The binder covers a patch of the Pseudomonas lipoprotein OsmE where helices flank a stretch of β-sheet, mixing aromatic and other nonpolar side chains with charged ones. It is a 73-residue minibinder built from two helices. All structures and outcomes here are predictions from modelled complexes, not measurements.

Target sequence: MTQQLLAATGLLACLAGCAGMNETYRTFADQPLVAQVHKGMSQQEVQSIAGAPLATQARSADQGTCNDYQLSKAGRQQAYHVSFDVAGRVDHTGFTSCSERESEERARASTGYGGMGGGGY

Starting binder sequence: LEELRKEIKFYIRFLEFLYDLLTDLREKLEYARGSAEEEKVRSQITGTIISIILASYELERAIREYIREVHNQ

This is the structural model for those sequences.
């Protein structure tokens, strides 16, 4: 019953023209990195939840760092990033690589509206 | 009762994800305005809003059922 309800909810979301991001979230929702990492967490807290990232890089369009992770479930692989602001607090997460996130941040900065922390929601 | 608790936790977290996504998309729209990307971003915003509405409805239902089950015990 519970599984059928969750499947029906997922199907309705798809029928409403939801982006593949919603389906990606439902696939990986049980992963500790997705379920437990929130904005405002410290790097230590994230390390305790998710372990070592695949890579860490400095953010170029903003100050701070970005961690790359790879999520795996049922043979499906998905990039995930956690970025940190200058204070070392999570300011953004998402189902893209740090490189893809940096491209988005650069595009924002090139329009002259580069705000520190403004992309962390 | 435990199944309802898990459902409530799932939808709370899903709504947090959806609101973060909506915030990102609204910001992206400001930079996509007047470009070929604008229409795509607007479609993504609409889909995200619909998902928020549906997830909010499911969360409310789960909470009502949980309260009913607690009062019946």
């Amino acid at each position: 019953m519970t599984q059928q309800l969750l499947a029906a909810t997922g199907l309705l979301a798809c029928l409403a023209g939801c982006a593949g991001m919603n389906e990606t979230y439902r696939t990986f929702a049980d992963q500790p990195l997705v379920a437990q990492v929130h904005k405002g967490m410290s790097q230590q807290e994230v390390q305790s939840i998710a372990g070592a990232p695949l890579a860490t890089q400095a953010r170029s369009a903003d100050q701070g760092t970005c961690n790359d992770y790879q999520l795996s479930k049922a043979g499906r692989q998905q990039a995930y990033h956690v970025s940190f602001d200058v204070a070392g607090r999570v300011d953004h997460t998402g189902f893209t690589s740090c490189s893809e996130r940096e491209s988005e941040e650069r595009a924002r900065a090139s329009t002259g509206y580069g705000g520190m922390g403004g992309g962390g929601y | 009762l435990e199944e309802l608790r898990k459902e409530i936790k799932f939808y709370i977290r899903f709504l947090e994800f959806l609101y973060d996504l909506l915030t990102d998309l609204r910001e992206k729209l400001e930079y996509a305005r007047g470009s070929a990307e604008e229409e795509k971003v607007r479609s993504q915003i609409t889909g995200t809003i619909i998902s928020i509405i549906l997830a909010s409805y499911e969360l409310e239902r789960a909470i009502r059922e949980y309260i009913r089950e607690v009062h019946n015990q």

The binder's first helix makes most of the initial contacts. Its Phe10, Phe14 and Phe17 gather around target Tyr25, and its Arg13 hydrogen-bonds to target His38 and nearby backbone. Farther along, its Asp20, Asp24, Glu27 and Tyr31 meet target Lys39, His92, Arg108 and Thr111. From the second helix, Ser51 hydrogen-bonds to target Asn22.

Substitutions are always in the binder. Each variant is built from and compared with the reference, the best design so far, beginning with the starting sequence.

## Variant 1: positions 17 and 51

Q: What do Phe17Tyr and Ser51Asp do?

A: The modelled interface improves, and this becomes the reference. Tyr17 still lies against target Tyr25 and Phe95 but leaves Met21, while Asp51 preserves the hydrogen bond to target Asn22. The binder shifts, bringing its Tyr31 onto target Ala107. A carboxylate may accept that hydrogen bond better than serine, but neither substitution is isolated.

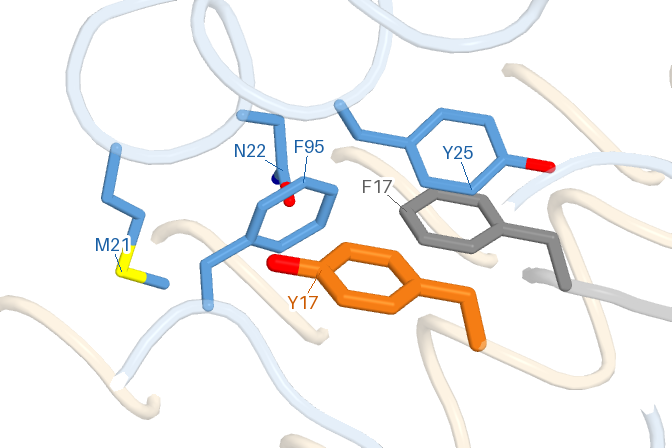
Phe17Tyr beside target Met21, Asn22, Tyr25 and Phe95, with the old side chain gray, the new one orange and target residues blue. Only one of the repeated predictions is pictured each time, with dashes for its possible hydrogen bonds; only those that persist from model to model count as bonds in the text.

## Variant 2: positions 13, 14, 18 and 34

Q: How does the binder fare with Arg13Val, Phe14Val, Leu18Ala and Gly34His?

A: It ranks far lower, with no reliable placement on the target. Valine cannot reproduce Arg13's hydrogen bond to target His38, and offers less surface than Phe14 did to target Asn22 and Tyr25. These losses seem the likelier causes, since Leu18 only grazed the target and Gly34 had no stable contact.

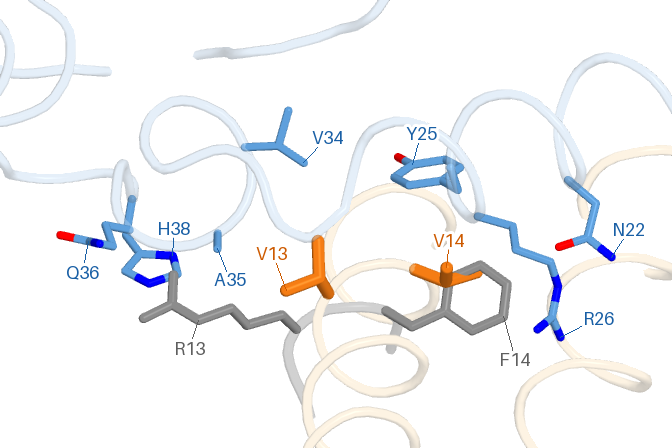
Arg13Val and Phe14Val near target Asn22, Tyr25, Ala35 and His38.

## Variant 3: positions 21 and 27

Q: What follows from Leu21Tyr with Glu27Gln?

A: The pair is expected to hurt. Tyr21 rests more fully on target Met21 than leucine did, but neutral Gln27 gives up the salt bridge to target Arg108 and scarcely reaches it. In this shifted pose, the added packing may not repay the lost charge pair.

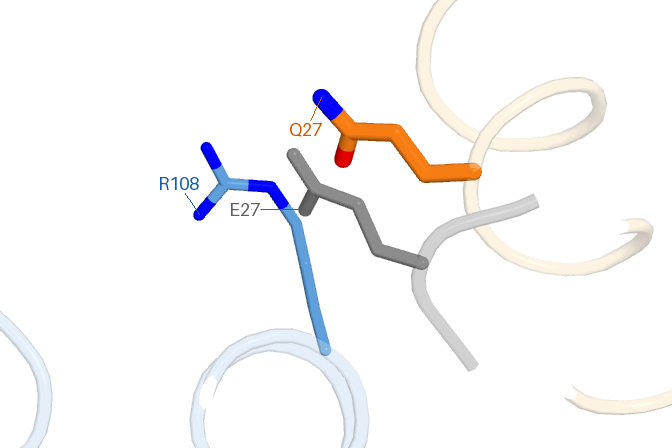
Glu27Gln beside target Arg108.

## Variant 4: positions 1, 14, 17 and 27

Q: What about Leu1Pro, Phe14Leu, Tyr17Phe and Glu27Gln?

A: This variant ranks higher and becomes the reference. The restored Phe17 nestles among target Met21, Tyr25, Val34, Tyr80 and Phe95, a largely nonpolar pocket that plausibly suits a ring without a hydroxyl. Leu14 keeps contact with target Tyr25, Gln27 now lies against target Arg108, and Pro1 makes no lasting contact.

As the binder moves, its Phe10 gains a backbone hydrogen bond with target Tyr25, its Arg13 leans on that same residue, and its Leu18 meets target Met21. Hydrogen bonds to target His92 and Asn22 disappear. The smaller Leu14 may permit this seating, though the credit belongs to the set.

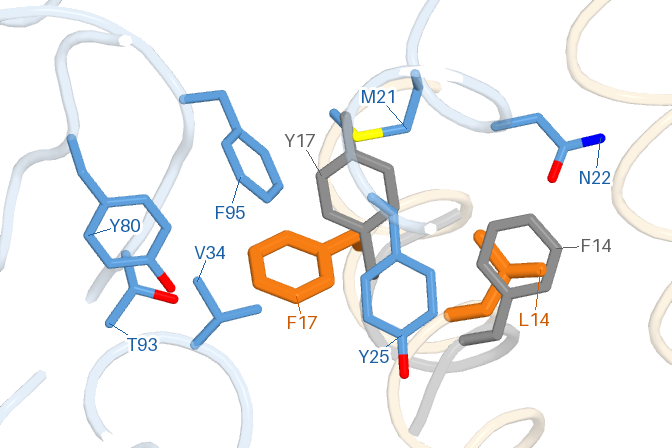
Tyr17Phe and Phe14Leu among target Met21, Tyr25, Val34, Tyr80 and Phe95.

## Variant 5: positions 13, 18, 20 and 31

Q: What happens with Arg13Ile, Leu18Ile, Asp20Asn and Tyr31Glu?

A: The modelled interface deteriorates sharply, leaving no dependable pose. In the reference, Arg13 hydrogen-bonds to target His38, Tyr80, Thr93 and the backbone of Val34 and Val37, which an isoleucine side chain cannot do. Asp20's salt bridge to target Lys39 and Tyr31's ring against target Ala107 and Thr111 are also removed, and the side chain on target Met21 changes shape. Several losses may add up.

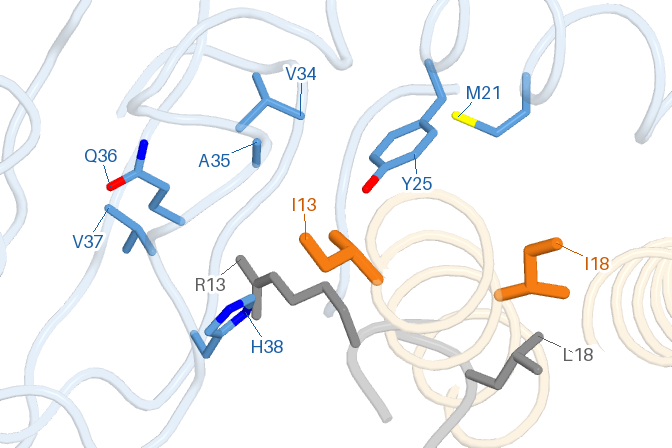
Arg13Ile and Leu18Ile near target Met21, Tyr25, Val34, Val37 and His38.

## Variant 6: positions 13 and 17

Q: How do Arg13Lys and Phe17Ile compare with the reference?

A: Together they rank lower. Lys13 keeps the positive charge and touches target Tyr25, but forms none of arginine's hydrogen bonds. Ile17 retains target Met21 and Tyr25 while losing Val34, Tyr80 and Phe95. The pose shifts, and the salt bridge to target Lys39 goes too. Charge and hydrophobicity alone seem insufficient without the guanidinium group and the ring.

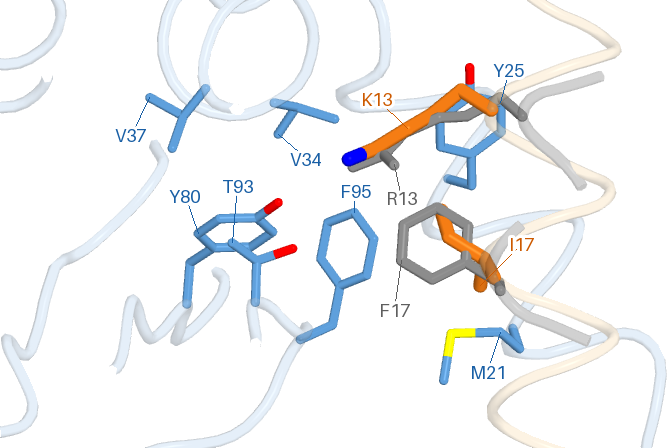
Arg13Lys and Phe17Ile beside target Met21, Tyr25, Val34, Tyr80 and Phe95.

## Variant 7: positions 13 and 14

Q: What is the effect of Arg13Leu and Leu14Trp?

A: They are expected to hurt badly, and the model finds no convincing complex. Leucine lacks the donors that tied Arg13 to the target backbone, and tryptophan may crowd target Tyr25 where Leu14 fitted. Either could contribute.

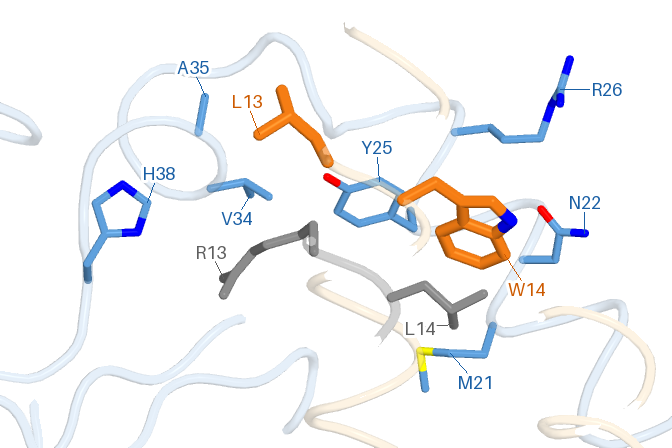
Arg13Leu and Leu14Trp near target Asn22, Tyr25, Val34 and His38.

## Variant 8: positions 13 and 16

Q: Where do Arg13Met and Glu16Tyr leave the design?

A: It ranks far lower, and its placement is uncertain. Methionine is long and flexible but cannot donate arginine's hydrogen bonds. Glu16 only brushed target His38, so losing Arg13 is the likelier cause, although a bulky Tyr16 could also interfere.

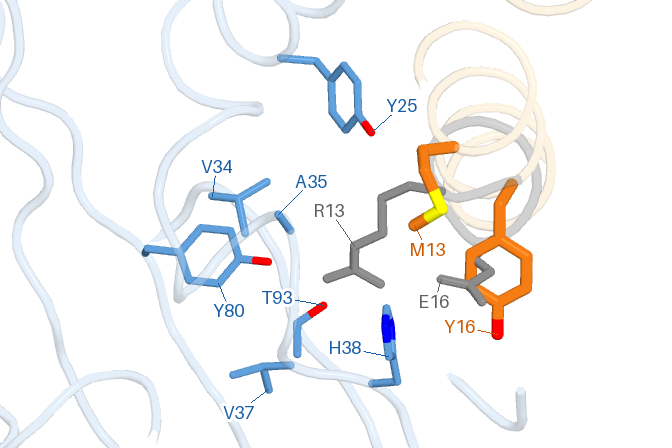
Arg13Met and Glu16Tyr near target Val34, Val37, His38, Tyr80 and Thr93.

## Variant 9: positions 10 and 31

Q: What comes of Phe10Tyr and Tyr31His?

A: The rank is about the same, so the reference stays. Tyr10 keeps the backbone hydrogen bond to target Tyr25 and the packing on Tyr25 and Ala29, but loses Arg26. The smaller His31 leaves target Ala107 and only skims Thr111. These lost contacts apparently matter little here.

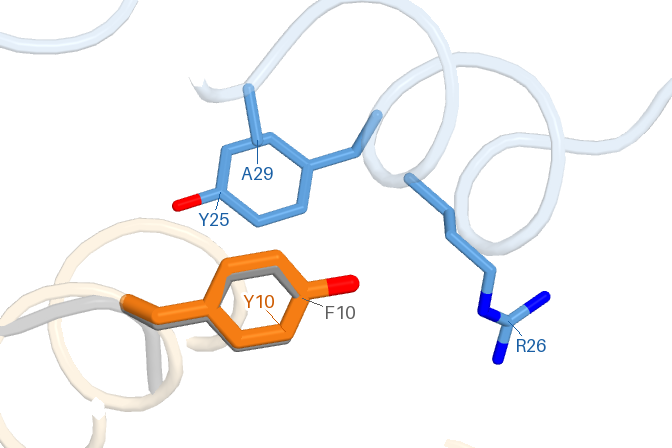
Phe10Tyr beside target Tyr25, Arg26 and Ala29.

## Variant 10: positions 10, 13, 14 and 27

Q: How does the interface respond to Phe10Leu, Arg13Ile, Leu14Ile and Gln27Arg?

A: It deteriorates severely in the model, with no trustworthy pose. Arg13's polar tip and Phe10's ring are gone, a β-branched residue replaces Leu14 beside target Tyr25, and Arg27 brings positive charge toward target Arg108. The pattern fits a need for Arg13, but any of these could contribute.

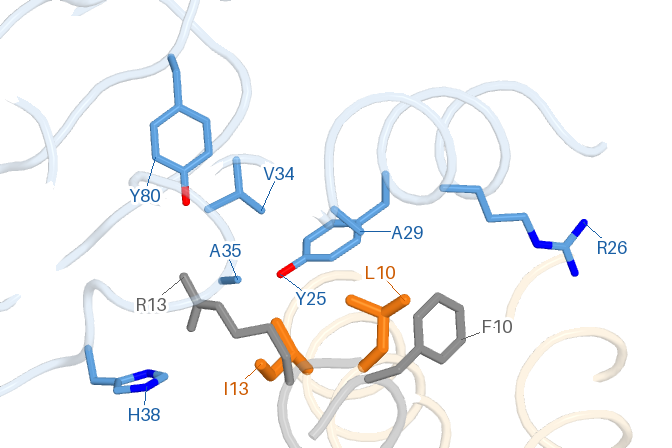
Arg13Ile and Phe10Leu near target Tyr25, Arg26, Ala29, Val34 and His38.

## Variant 11: positions 10, 17, 20 and 51

Q: What do Phe10Gly, Phe17Val, Asp20Gln and Asp51Arg produce?

A: The variant ranks far lower and has no well-defined pose, even with Arg13 present. Glycine removes the ring from target Tyr25, Arg26 and Ala29 and tends to loosen a helix. Valine is probably too small for Phe17's pocket. Gln20 cannot form a salt bridge with target Lys39, while position 51 had only marginal contact to lose.

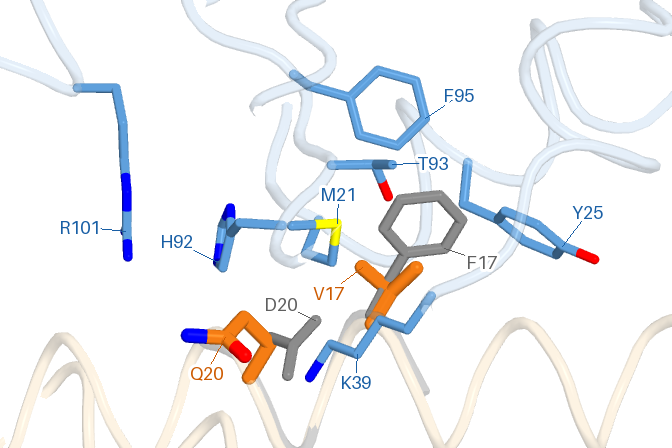
Phe17Val and Asp20Gln, laid onto the reference pose, near target Met21, Tyr25, Lys39, His92 and Phe95.

## Variant 12: positions 14 and 31

Q: What results from Leu14Phe with Tyr31Arg?

A: The modelled interface deteriorates. Phe14 adds contact with target Asn22 and a backbone hydrogen bond to Tyr25, and the bonds to target His92 and Asn22 return. However, the shift costs Phe10 its backbone bond, Arg13 its packing on target Tyr25, and Phe17 its contact with target Val34, reversing gains from variant 4. Arg31 keeps tyrosine's packing partners but sits near the like-charged target Arg108. Both reseating and repulsion are plausible causes.

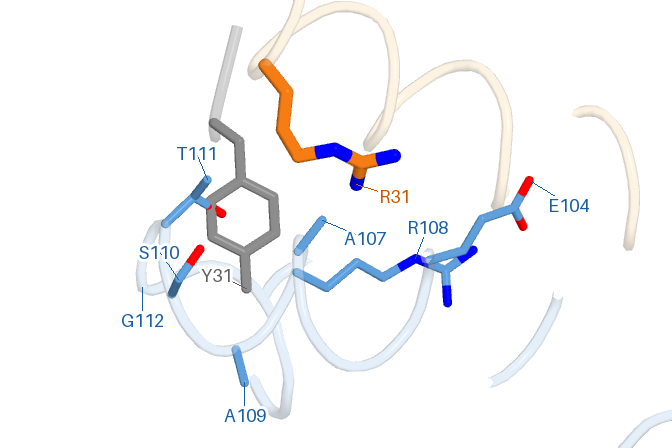
Tyr31Arg near target Ala107, Arg108 and Thr111.

## Variant 13: positions 21 and 24

Q: What do Leu21Tyr and Asp24Ser bring?

A: They are expected to help greatly, and this becomes the reference. Asp24 formed a salt bridge with target Arg101 but also sat near the negative Glu104. Neutral Ser24 hydrogen-bonds to that glutamate instead. Tyr21 packs against target Met21, as leucine did. In the shifted pose, binder Tyr31 hydrogen-bonds to target Ser110 and binder Asp51 settles against target Asn22, while the salt bridge to target Lys39 is lost.

Replacing repulsion with a hydrogen bond is a plausible explanation, especially as Leu21Tyr also appeared in the lower-ranked variant 3. Still, Asp24Ser is not tested alone.

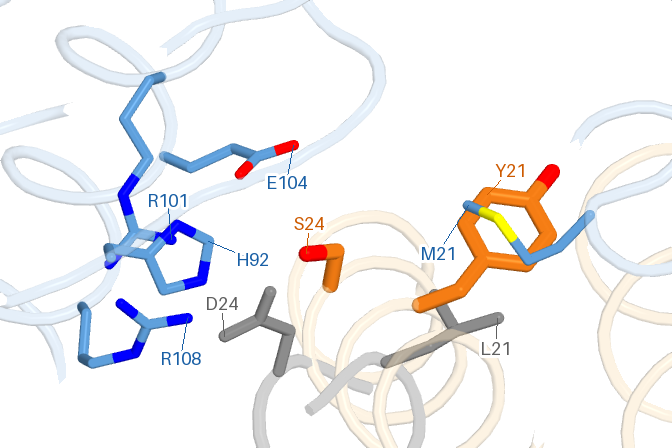
Asp24Ser and Leu21Tyr near target Met21, His92, Arg101 and Glu104.

## Variant 14: positions 14, 21, 31 and 51

Q: How do Leu14Ile, Tyr21Leu, Tyr31Arg and Asp51Ala perform?

A: They rank far lower, and the model cannot place the binder reliably. The substitutions alter side chains that touched target Tyr25, Met21, Ala107, Ser110 and Asn22. Arg31 may again be repelled by target Arg108, and Ile14 may fit poorly, but their effects cannot be separated.

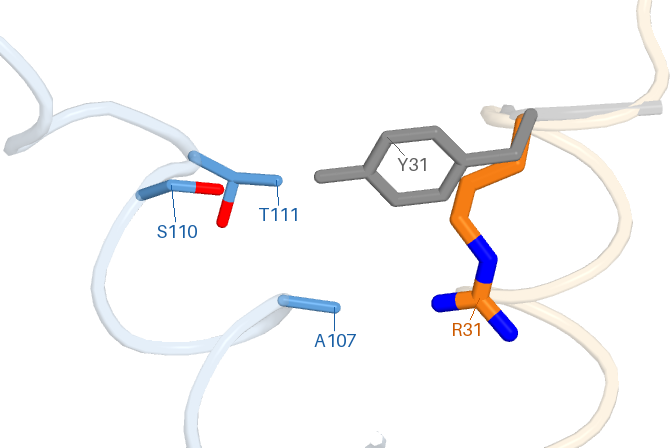
Tyr31Arg, laid onto the reference pose, beside target Ala107, Ser110 and Thr111.

## Variant 15: positions 9 and 70

Q: What happens with Lys9Arg and Val70Ile?

A: The rank is essentially unchanged, and the reference stands. Both substitutions are conservative, and neither position holds a steady contact before or after. The pose moves and binder Tyr31 loses its bond to target Ser110, suggesting that bond is dispensable.

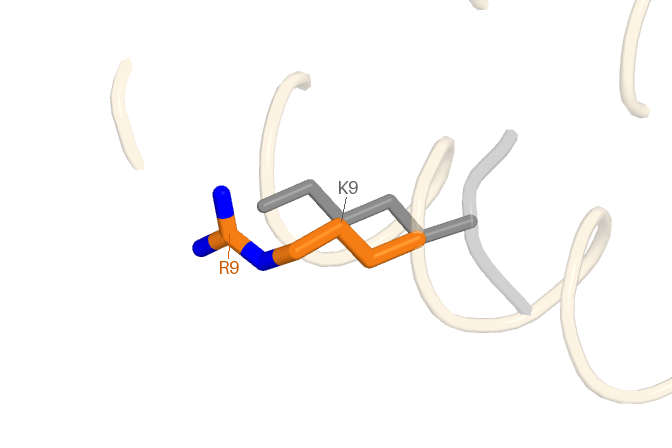
Lys9Arg, with no target residue close enough to draw.

## Variant 16: positions 10 and 23

Q: What is the outcome of Phe10Tyr with Thr23Val?

A: The pair ranks lower. Tyr10 again loses target Arg26, while Val23, like threonine, only grazes target Arg108. The binder shifts and the bond to target Ser110 disappears. Both contact losses were tolerated in other variants, so the contacts do not explain this drop.

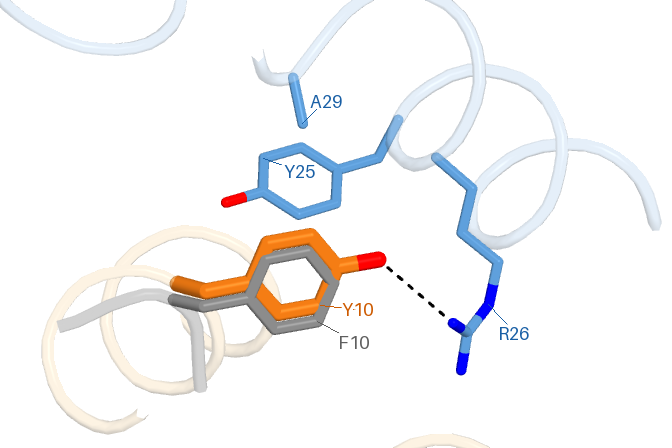
Phe10Tyr next to target Tyr25, Arg26 and Ala29.

## Variant 17: positions 9 and 40

Q: What do Lys9Arg and Lys40Phe do?

A: They are expected to make little difference, and neither is kept. Arg9 and the new ring on the second helix find no lasting partner, and the shifted pose lacks the bond to target Ser110. Added hydrophobic surface presumably needs something to rest against.

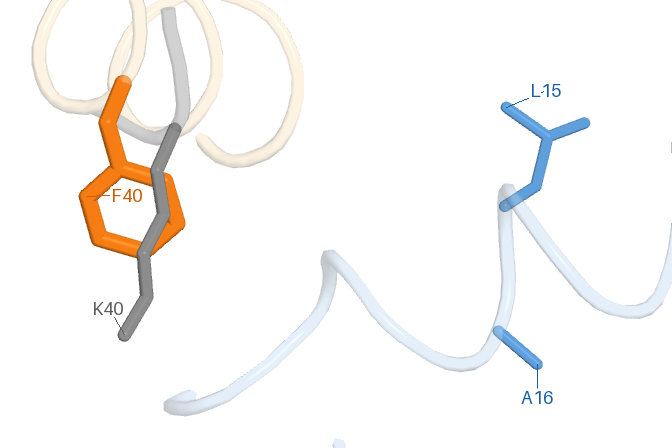
Lys40Phe with target Leu15 and Ala16.

## Variant 18: positions 9 and 61

Q: How about Lys9Arg with Arg61Glu?

A: The modelled interface holds about level, and the reference remains. Neither position engages the target, which probably explains why reversing a charge is tolerated. Binder Glu30 picks up contact with target Tyr113, while the bond to target Ser110 lapses.

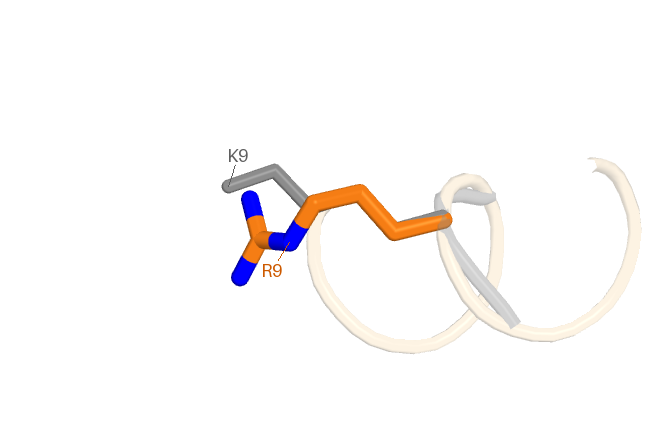
Lys9Arg, with the old binder laid onto the new pose and no target residue near enough to draw.

## Variant 19: positions 27 and 30

Q: What follows from Gln27Tyr and Glu30Gln?

A: The variant ranks about equally and is not adopted. Gln27 lay against target Arg108 and hydrogen-bonded to it. Tyr27 bonds to the backbone of target Ala107 and Arg108 and packs against both, plus Tyr113. Position 30 has no stable contact. With the shift, binder Ser24 gains a bond to target Arg108 and the bond to target Ser110 is lost. Extra contacts at this edge bring no clear predicted gain.

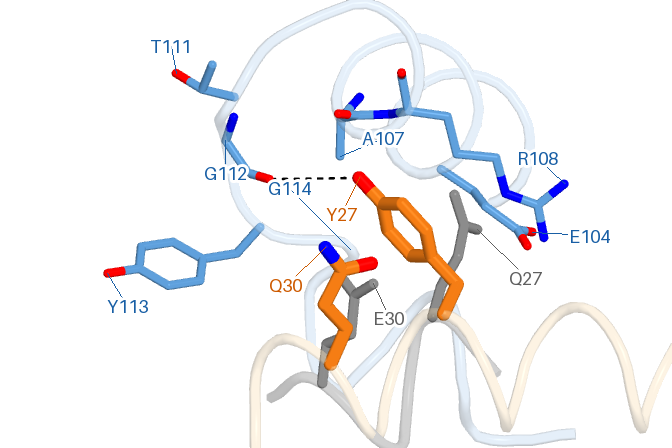
Gln27Tyr and Glu30Gln near target Ala107, Arg108 and Tyr113.

## What the predictions favor

The best design is variant 13, which ranks far higher than the start and has a confidently modelled interface. It carries Leu1Pro, Phe14Leu, Leu21Tyr, Asp24Ser, Glu27Gln and Ser51Asp.

Final binder sequence: PEELRKEIKFYIRLLEFLYDYLTSLRQKLEYARGSAEEEKVRSQITGTIIDIILASYELERAIREYIREVHNQ

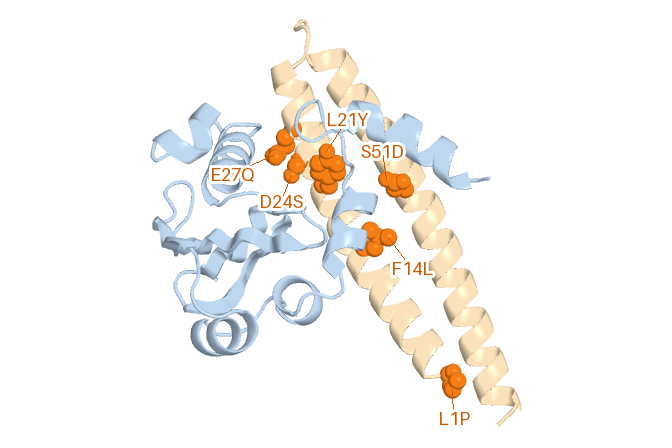
The final complex, with the target pale blue, the binder pale orange and side chains that differ from the start as orange spheres.

The predictions favor arginine at binder position 13, bonding to target Thr93 and the backbone of Val34 and Val37. Every variant replacing it ranks lower, most of them drastically, though each carries other substitutions too. They also favor a nonpolar cluster around target Tyr25: an aromatic ring at 10, preferably phenylalanine, leucine at 14, and phenylalanine at 17 reaching target Tyr80 and Phe95. Binder Leu18 and Tyr21 extend the cluster over target Met21.

Toward the charged end, the best model has a small, neutral hydrogen-bonding residue at 24 facing target Glu104, glutamine at 27 against target Arg108, where tyrosine is also tolerated, and a ring at 31 by target Ala107. Binder Asp20 meets target His92, and Asp51 rests on target Asn22. Salt bridges to target Lys39, Arg101 and Arg108 appear dispensable.

Since substitutions come in groups, the cautions are inferences: avoid nonpolar residues at 13, aliphatic ones at 17, bulkier or β-branched ones at 14, and like charges near target Glu104 or Arg108.